# A minibinder against tail assembly chaperone gp38

The target is tail assembly chaperone gp38 from Gammaproteobacteria, possibly a single domain of it: MMIYFSATIGGFIPGEWRVDGTYTDETWPTDAVLLTDIESVEFWKRTAPSGKMLGSVKYRPVWVDLPTPTAVEVASQKAGFVAQAKLKKSKLISDARDEIEILKDRIELGQDKADELKLWKSYRIALDDIDVSAAPDIMWPQLPE

The starting binder has 76 residues: MKRIYYIEHEKGVFKLEVIQESKRDDAKLVRITFYPYPGKESEEFQINSVNGYTIKELEEIYRENGVEVDLSELLQ

The site spans the target's strand around Phe12, nearby Trp17, loops bearing Tyr23 and Lys45, and a helical face from Glu73 to Gln84. All structures and binding changes here are computed, not measured. Each design is made from the incumbent, the best so far, and only edits in a new incumbent carry forward.

## The helical face and the Ile9 patch

What Y35L does to predicted binding, relative to the starting binder, is essentially nothing. Tyr35, on the binder's third strand, rests on target Pro69. The leucine variant cannot be placed reliably, so whether it keeps that contact is unknown.

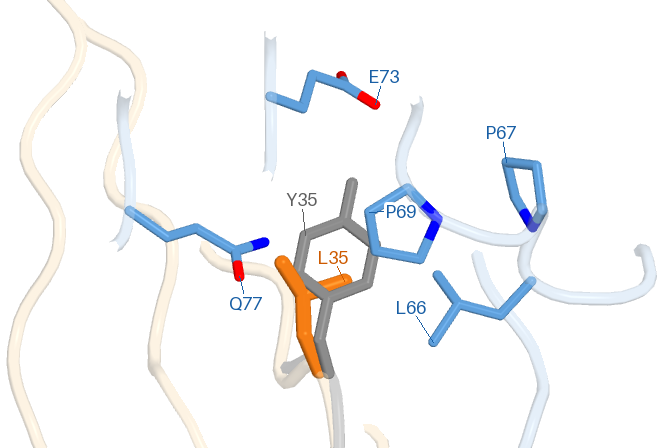
Y35L near target Pro69, Glu73 and Gln77, with the old side chain gray, the new one orange and target residues blue. The close-ups each come from a single predicted structure, whose polar contacts are dashed; the text goes by what most predictions agree on, which may be fewer bonds.

The V13I variant is expected to bind about as strongly as the incumbent. Both side chains reach from the second strand to target Phe81. The extra carbon finds no new partner, and contacts gained elsewhere bring no clear benefit.

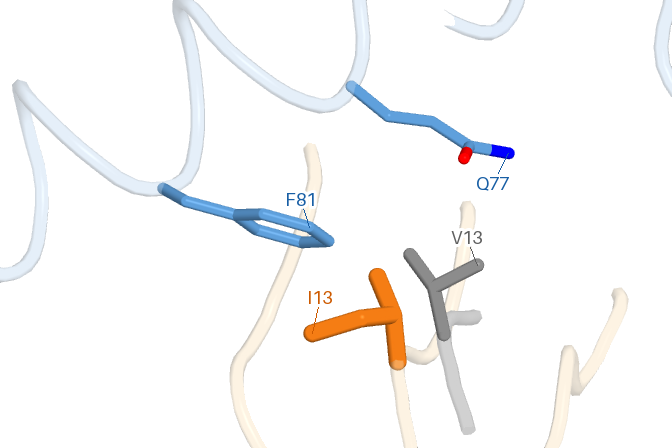
V13I beside target Gln77 and Phe81.

With L29R, F34M and N51G in place, predicted binding falls. Binder Leu29 lies against target Ile9, while Phe34 and Asn51 only graze the target. The new arrangement is uncertain. A charge beside isoleucine or a flexible glycine in a strand could each be costly.

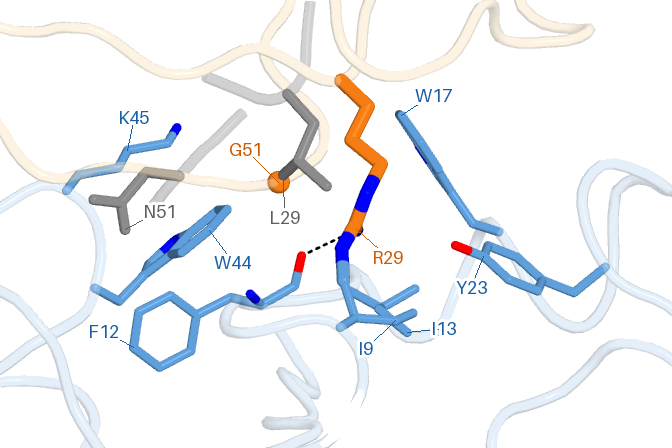
L29R and N51G among target Ile9, Phe12, Trp44 and Lys45.

Carrying Y37K, the binder is predicted to be stronger, and it becomes the incumbent. This loop position trades tyrosine's contact with target Pro136 for lysine's with Phe81, plausibly because lysine's methylene chain can lie along an aromatic ring. Binder Gln20 and Lys23 also gain contacts around target Thr22, so the benefit may not be local.

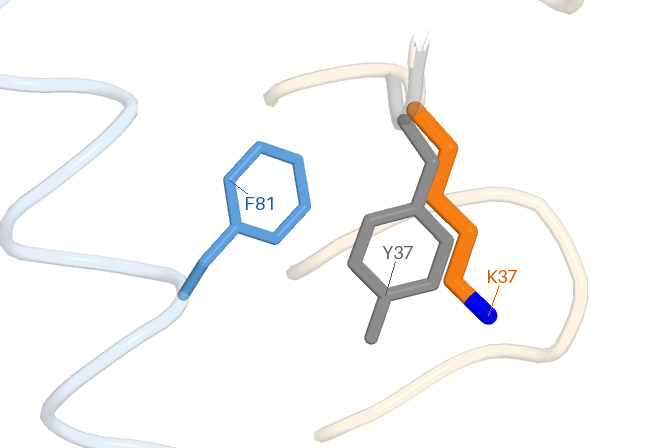
Y37K beside target Phe81.

Together, L29V and Y35E do essentially nothing to modelled binding. In the incumbent, Leu29 meets target Trp17, and Tyr35 lies against Gln77 and hydrogen-bonds to Ser76. Both replacements merely brush the target. New binder hydrogen bonds to target Thr22 and Tyr23 may compensate.

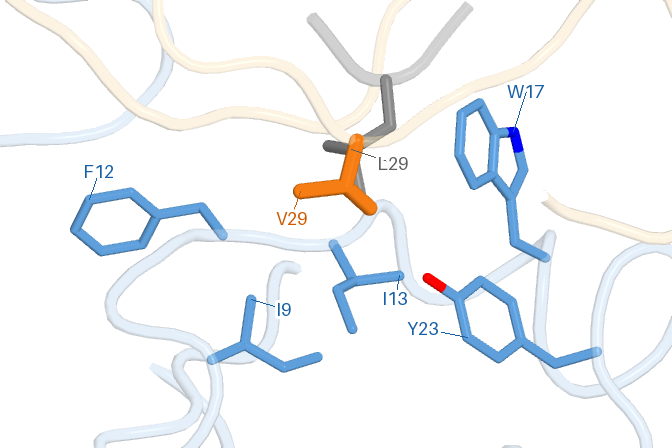
L29V near target Ile9, Ile13, Trp17 and Tyr23.

The variant with L29E and N48S is expected to bind less strongly. Binder Leu29 contacts target Trp17, whereas loop residue Asn48 scarcely reaches Leu54 and Leu66. No dependable geometry emerges. Arginine and glutamate at 29 both accompany losses while valine is tolerated, suggesting a dislike of charge, though none is tested alone.

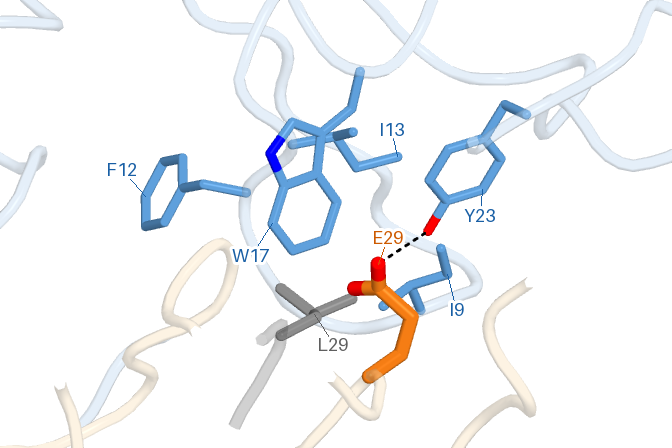
L29E near target Ile9, Ile13 and Trp17.

With V13Y, E21Q and G52Q in place, predicted binding stays level. Binder Tyr13 keeps target Phe81 but exchanges Gly80 and Gln84 for Gln77. Position 21 still skims Thr22. On the fourth strand, Gln52 reaches Pro14 and Trp17, where glycine offers little, but binder Arg24 loses a salt bridge to Glu16. Gains and losses may cancel.

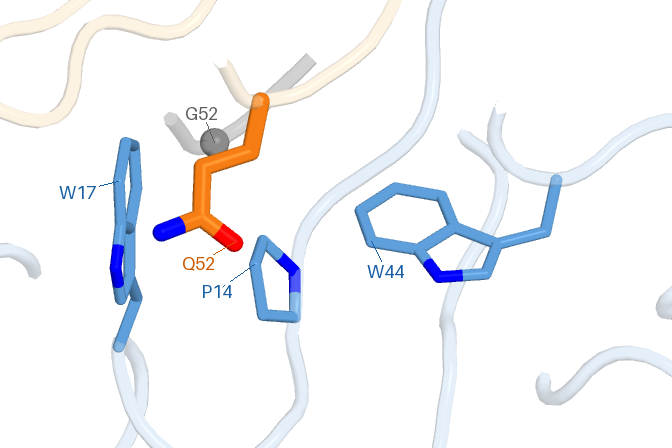
G52Q beside target Pro14, Trp17 and Trp44.

## Backbone contacts and their neighbours

Carrying V50L, the binder is predicted to be far weaker. Its Val50 sits against target Gly10 and Gly11 and shares a backbone hydrogen bond with Phe12. The variant's placement is unresolved, but valine's branching suits a strand, and the longer leucine may push the paired backbones apart.

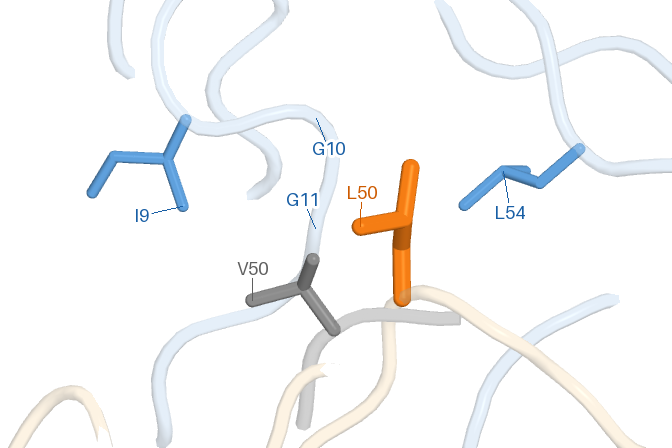
V50L beside target Ile9, Gly10, Gly11 and Leu54.

What E8N does to computed binding is reduce it. Glu8, on the binder's first strand, contacts target Gln84, hydrogen-bonds to it through the backbone and forms a salt bridge with Lys88. Asparagine is shorter, neutral and less suited to strands. Without a trustworthy structure, these effects cannot be separated.

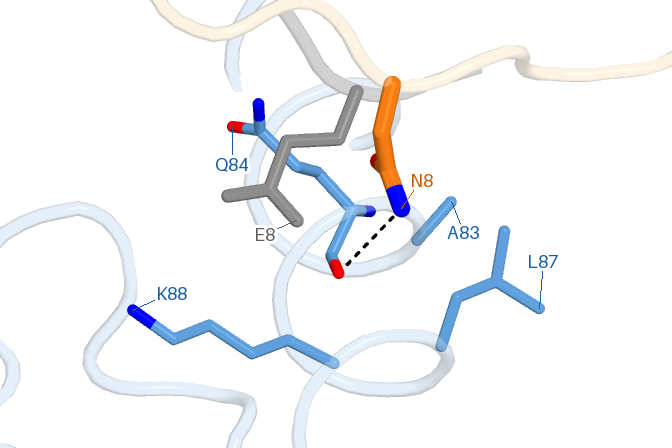
E8N near target Gln84, Leu87 and Lys88.

The Q46E variant is expected to bind less strongly. Binder Gln46, in a loop, forms a backbone hydrogen bond with target Ala48. Glutamate has nearly the same shape and could make that bond too, so its charge is the likelier cause, although the variant's contacts are unknown.

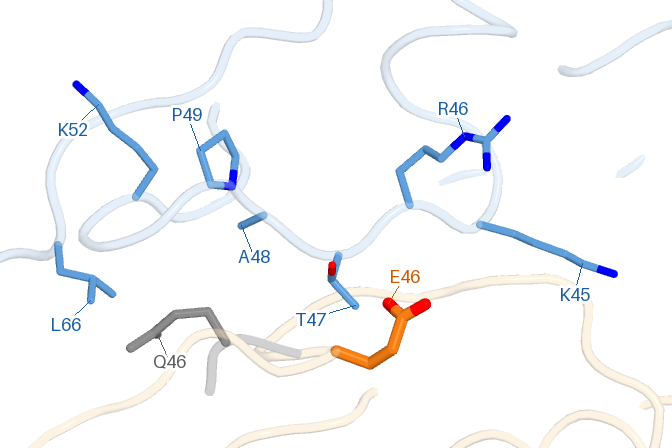
Q46E near target Thr47, Ala48 and Pro49.

With Q20N and Q46E in place, predicted binding falls. On the binder's second strand, Gln20 nestles among target Trp17, Thr22 and Tyr23, which a shorter asparagine might struggle to reach. The model is indecisive about the fit, and Q46E alone could account for the loss.

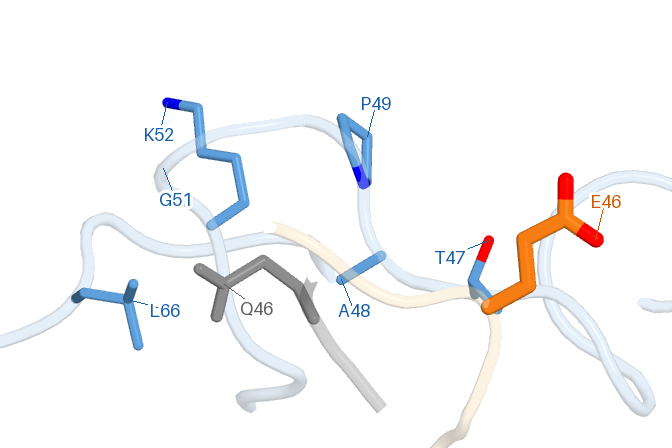
Q46E beside target Thr47, Ala48, Lys52 and Leu66.

Carrying Q20Y, K37Y and Q46N, the binder is predicted to be about as strong as the incumbent. It shifts on the target. Tyr20 gives up target Trp17 but keeps Thr22 and Tyr23, adding a hydrogen bond to the Thr22 backbone. Tyr37 has no lasting partner, and Asn46 only brushes Thr47. In this arrangement, the Lys37 contact with Phe81 and the bond to Ala48 appear dispensable.

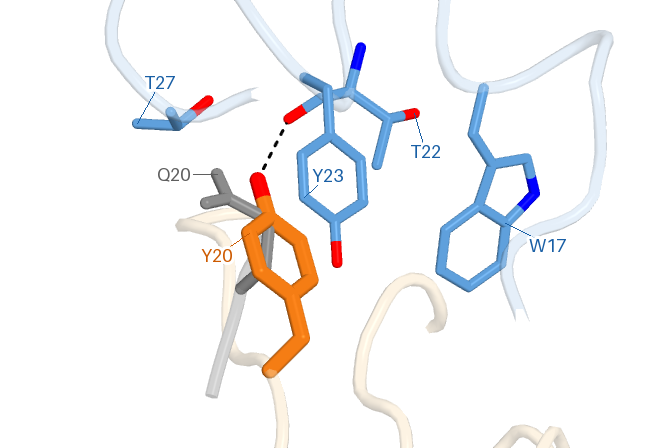
Q20Y among target Trp17, Thr22 and Tyr23.

## Around Lys45 and Trp17

Together, R31Q, N51Q and E57D sharply reduce predicted binding. Binder Arg31 hydrogen-bonds to the backbone of target Ile9. Asn51 lies against Trp44 and Lys45 and bonds to the Lys45 backbone, while Glu57, on a binder helix, pairs with that lysine's charge. The variant has no clear docking position. Each edit alters the reach of a polar group, so any could be responsible.

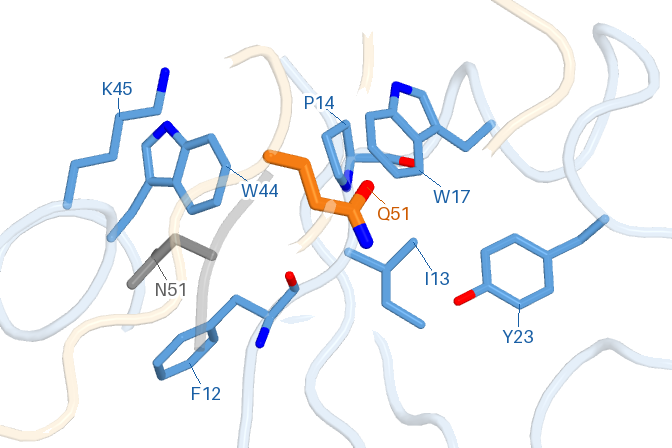
N51Q near target Phe12, Trp44 and Lys45.

The variant with V13L and G52A is expected to bind far more strongly, and it becomes the incumbent. Leu13 keeps valine's target partners, Gly80, Phe81 and Gln84. Ala52 turns a glancing contact into packing against Pro14 and Trp17, and adds a backbone hydrogen bond to Lys45. Binder Ser49 and Val50 also gain Leu54 and Ile9, respectively. A methyl may fill the gap and steady the strand more neatly than glutamine, but leucine could share the credit.

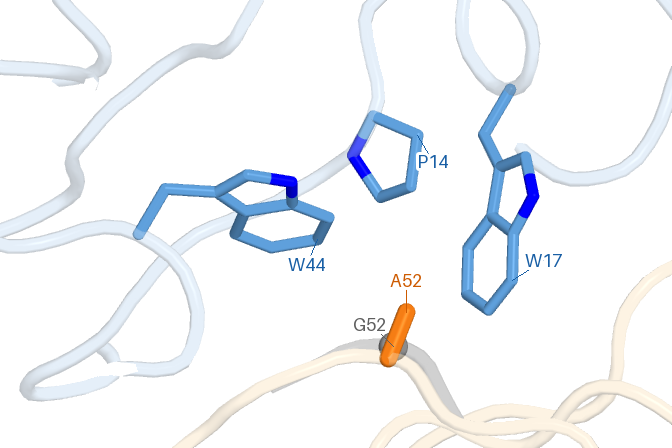
G52A beside target Pro14, Trp17 and Trp44.

With S22N, N51H and E57L in place, predicted binding falls steeply. Binder Ser22 rests on target Trp17, while Asn51 and Glu57 hold Lys45 by its backbone and its charge. The new contacts cannot be established. Leucine cannot form the salt bridge, and histidine may not reproduce asparagine's hydrogen bond.

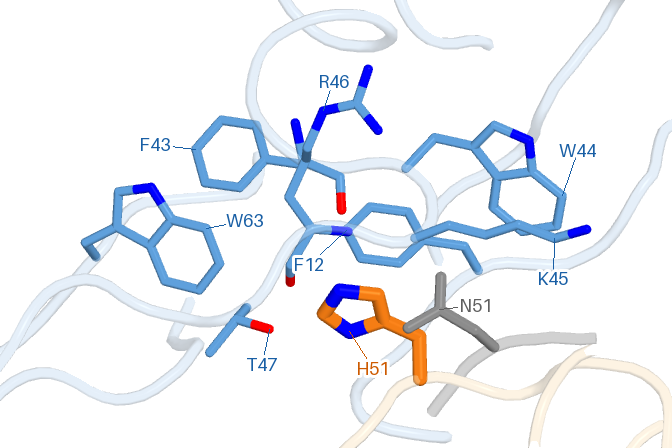
N51H near target Phe12, Trp44 and Lys45.

Carrying S22Y and R24N, the binder is predicted to be much weaker. These loop edits put a large ring where serine meets target Trp17 and remove an arginine that pairs with Glu16 and leans on Asp20. The modelled complex is ambiguous. Crowding is plausible, since an earlier design loses the Glu16 bridge without a net cost.

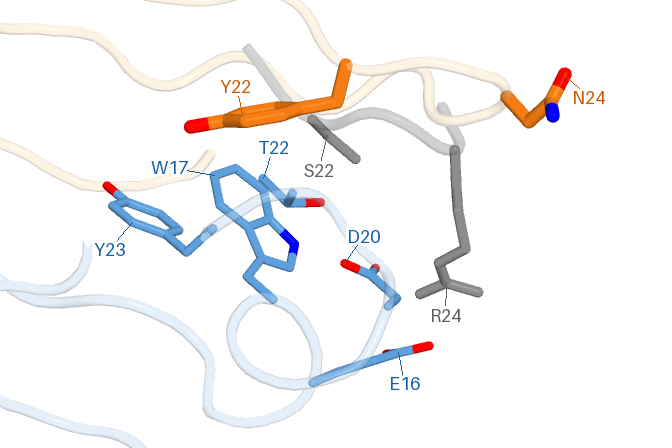
S22Y and R24N near target Glu16, Trp17 and Asp20.

## The loop beside Leu66

What Q46E and E57M do to computed binding is reduce it greatly. Binder Gln46 now only grazes target Leu66, while Glu57 still pairs with Lys45. No reliable structure results. The design combines an edit already unfavourable alone with a methionine that cannot keep the salt bridge, and both may contribute.

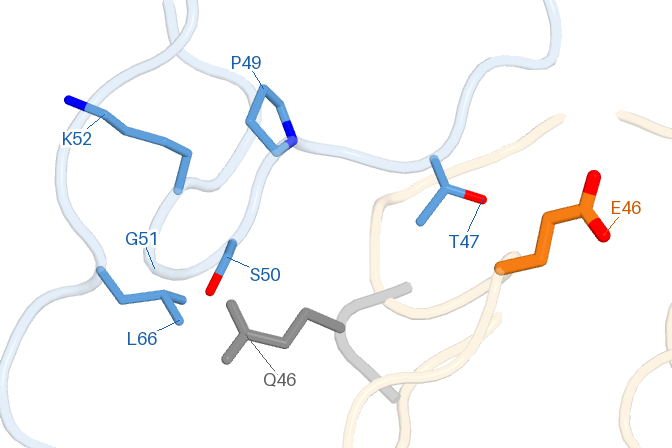
Q46E near target Ser50, Lys52 and Leu66.

The variant with E21K, Q46R and N48D is expected to bind more strongly, and it becomes the incumbent. Lys21 and Arg46 skim target Thr22 and Leu66 as their predecessors do, and Asp48 loses asparagine's faint contact with Met53. Binder Glu8 even loses its bridge to Lys88, so that bridge is apparently not essential. The contacts do not explain the gain. Longer-range electrostatics might, given glutamate's poor showing at 46, but no edit is isolated.

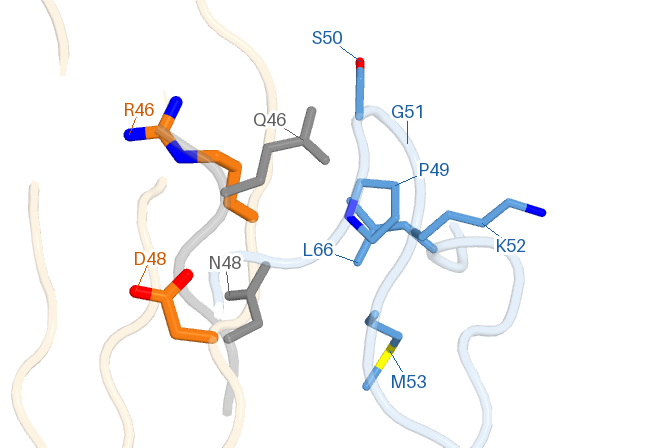
Q46R and N48D near target Lys52, Met53 and Leu66.

## What the target asks of a binder

The best design carries V13L, E21K, Y37K, Q46R, N48D and G52A. It has a confidently modelled interface and is predicted to bind far more strongly than the starting binder.

Its sequence is: MKRIYYIEHEKGLFKLEVIQKSKRDDAKLVRITFYPKPGKESEEFRIDSVNAYTIKELEEIYRENGVEVDLSELLQ

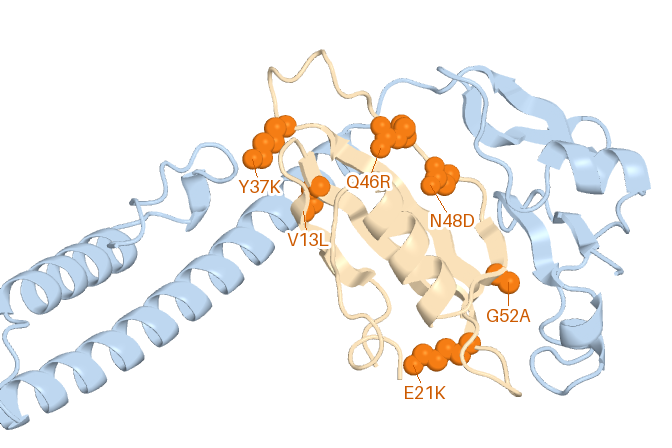
The whole final complex, with the target pale blue, the binder pale orange and side chains that differ from the start shown as orange spheres.

The predictions favor a closely fitted fourth strand. Binder Val50 pairs with the backbone of target Gly10 and Phe12, Asn51 bonds to the Lys45 backbone, and a small Ala52 sits against Pro14 and Trp17. Binder Glu57 supplies the countercharge to Lys45. Every design altering 51 or 57 loses ground, though always with other edits present.

On the target's helix, they favor Leu13 and Lys37 against Phe81, with the lysine's benefit shown on its own. Around target Ile9 and Trp17, they favor a nonpolar residue at binder position 29, a small one at 22, and keeping Arg31 for its hydrogen bond. Positions 20 and 35 tolerate some variation.

The clearest things to avoid, each predicted to weaken binding alone, are leucine at 50, asparagine at 8 and glutamate at 46, where the best design has arginine. Charge at 29 and bulk at 22 are also suspect, on the weaker evidence of combined edits.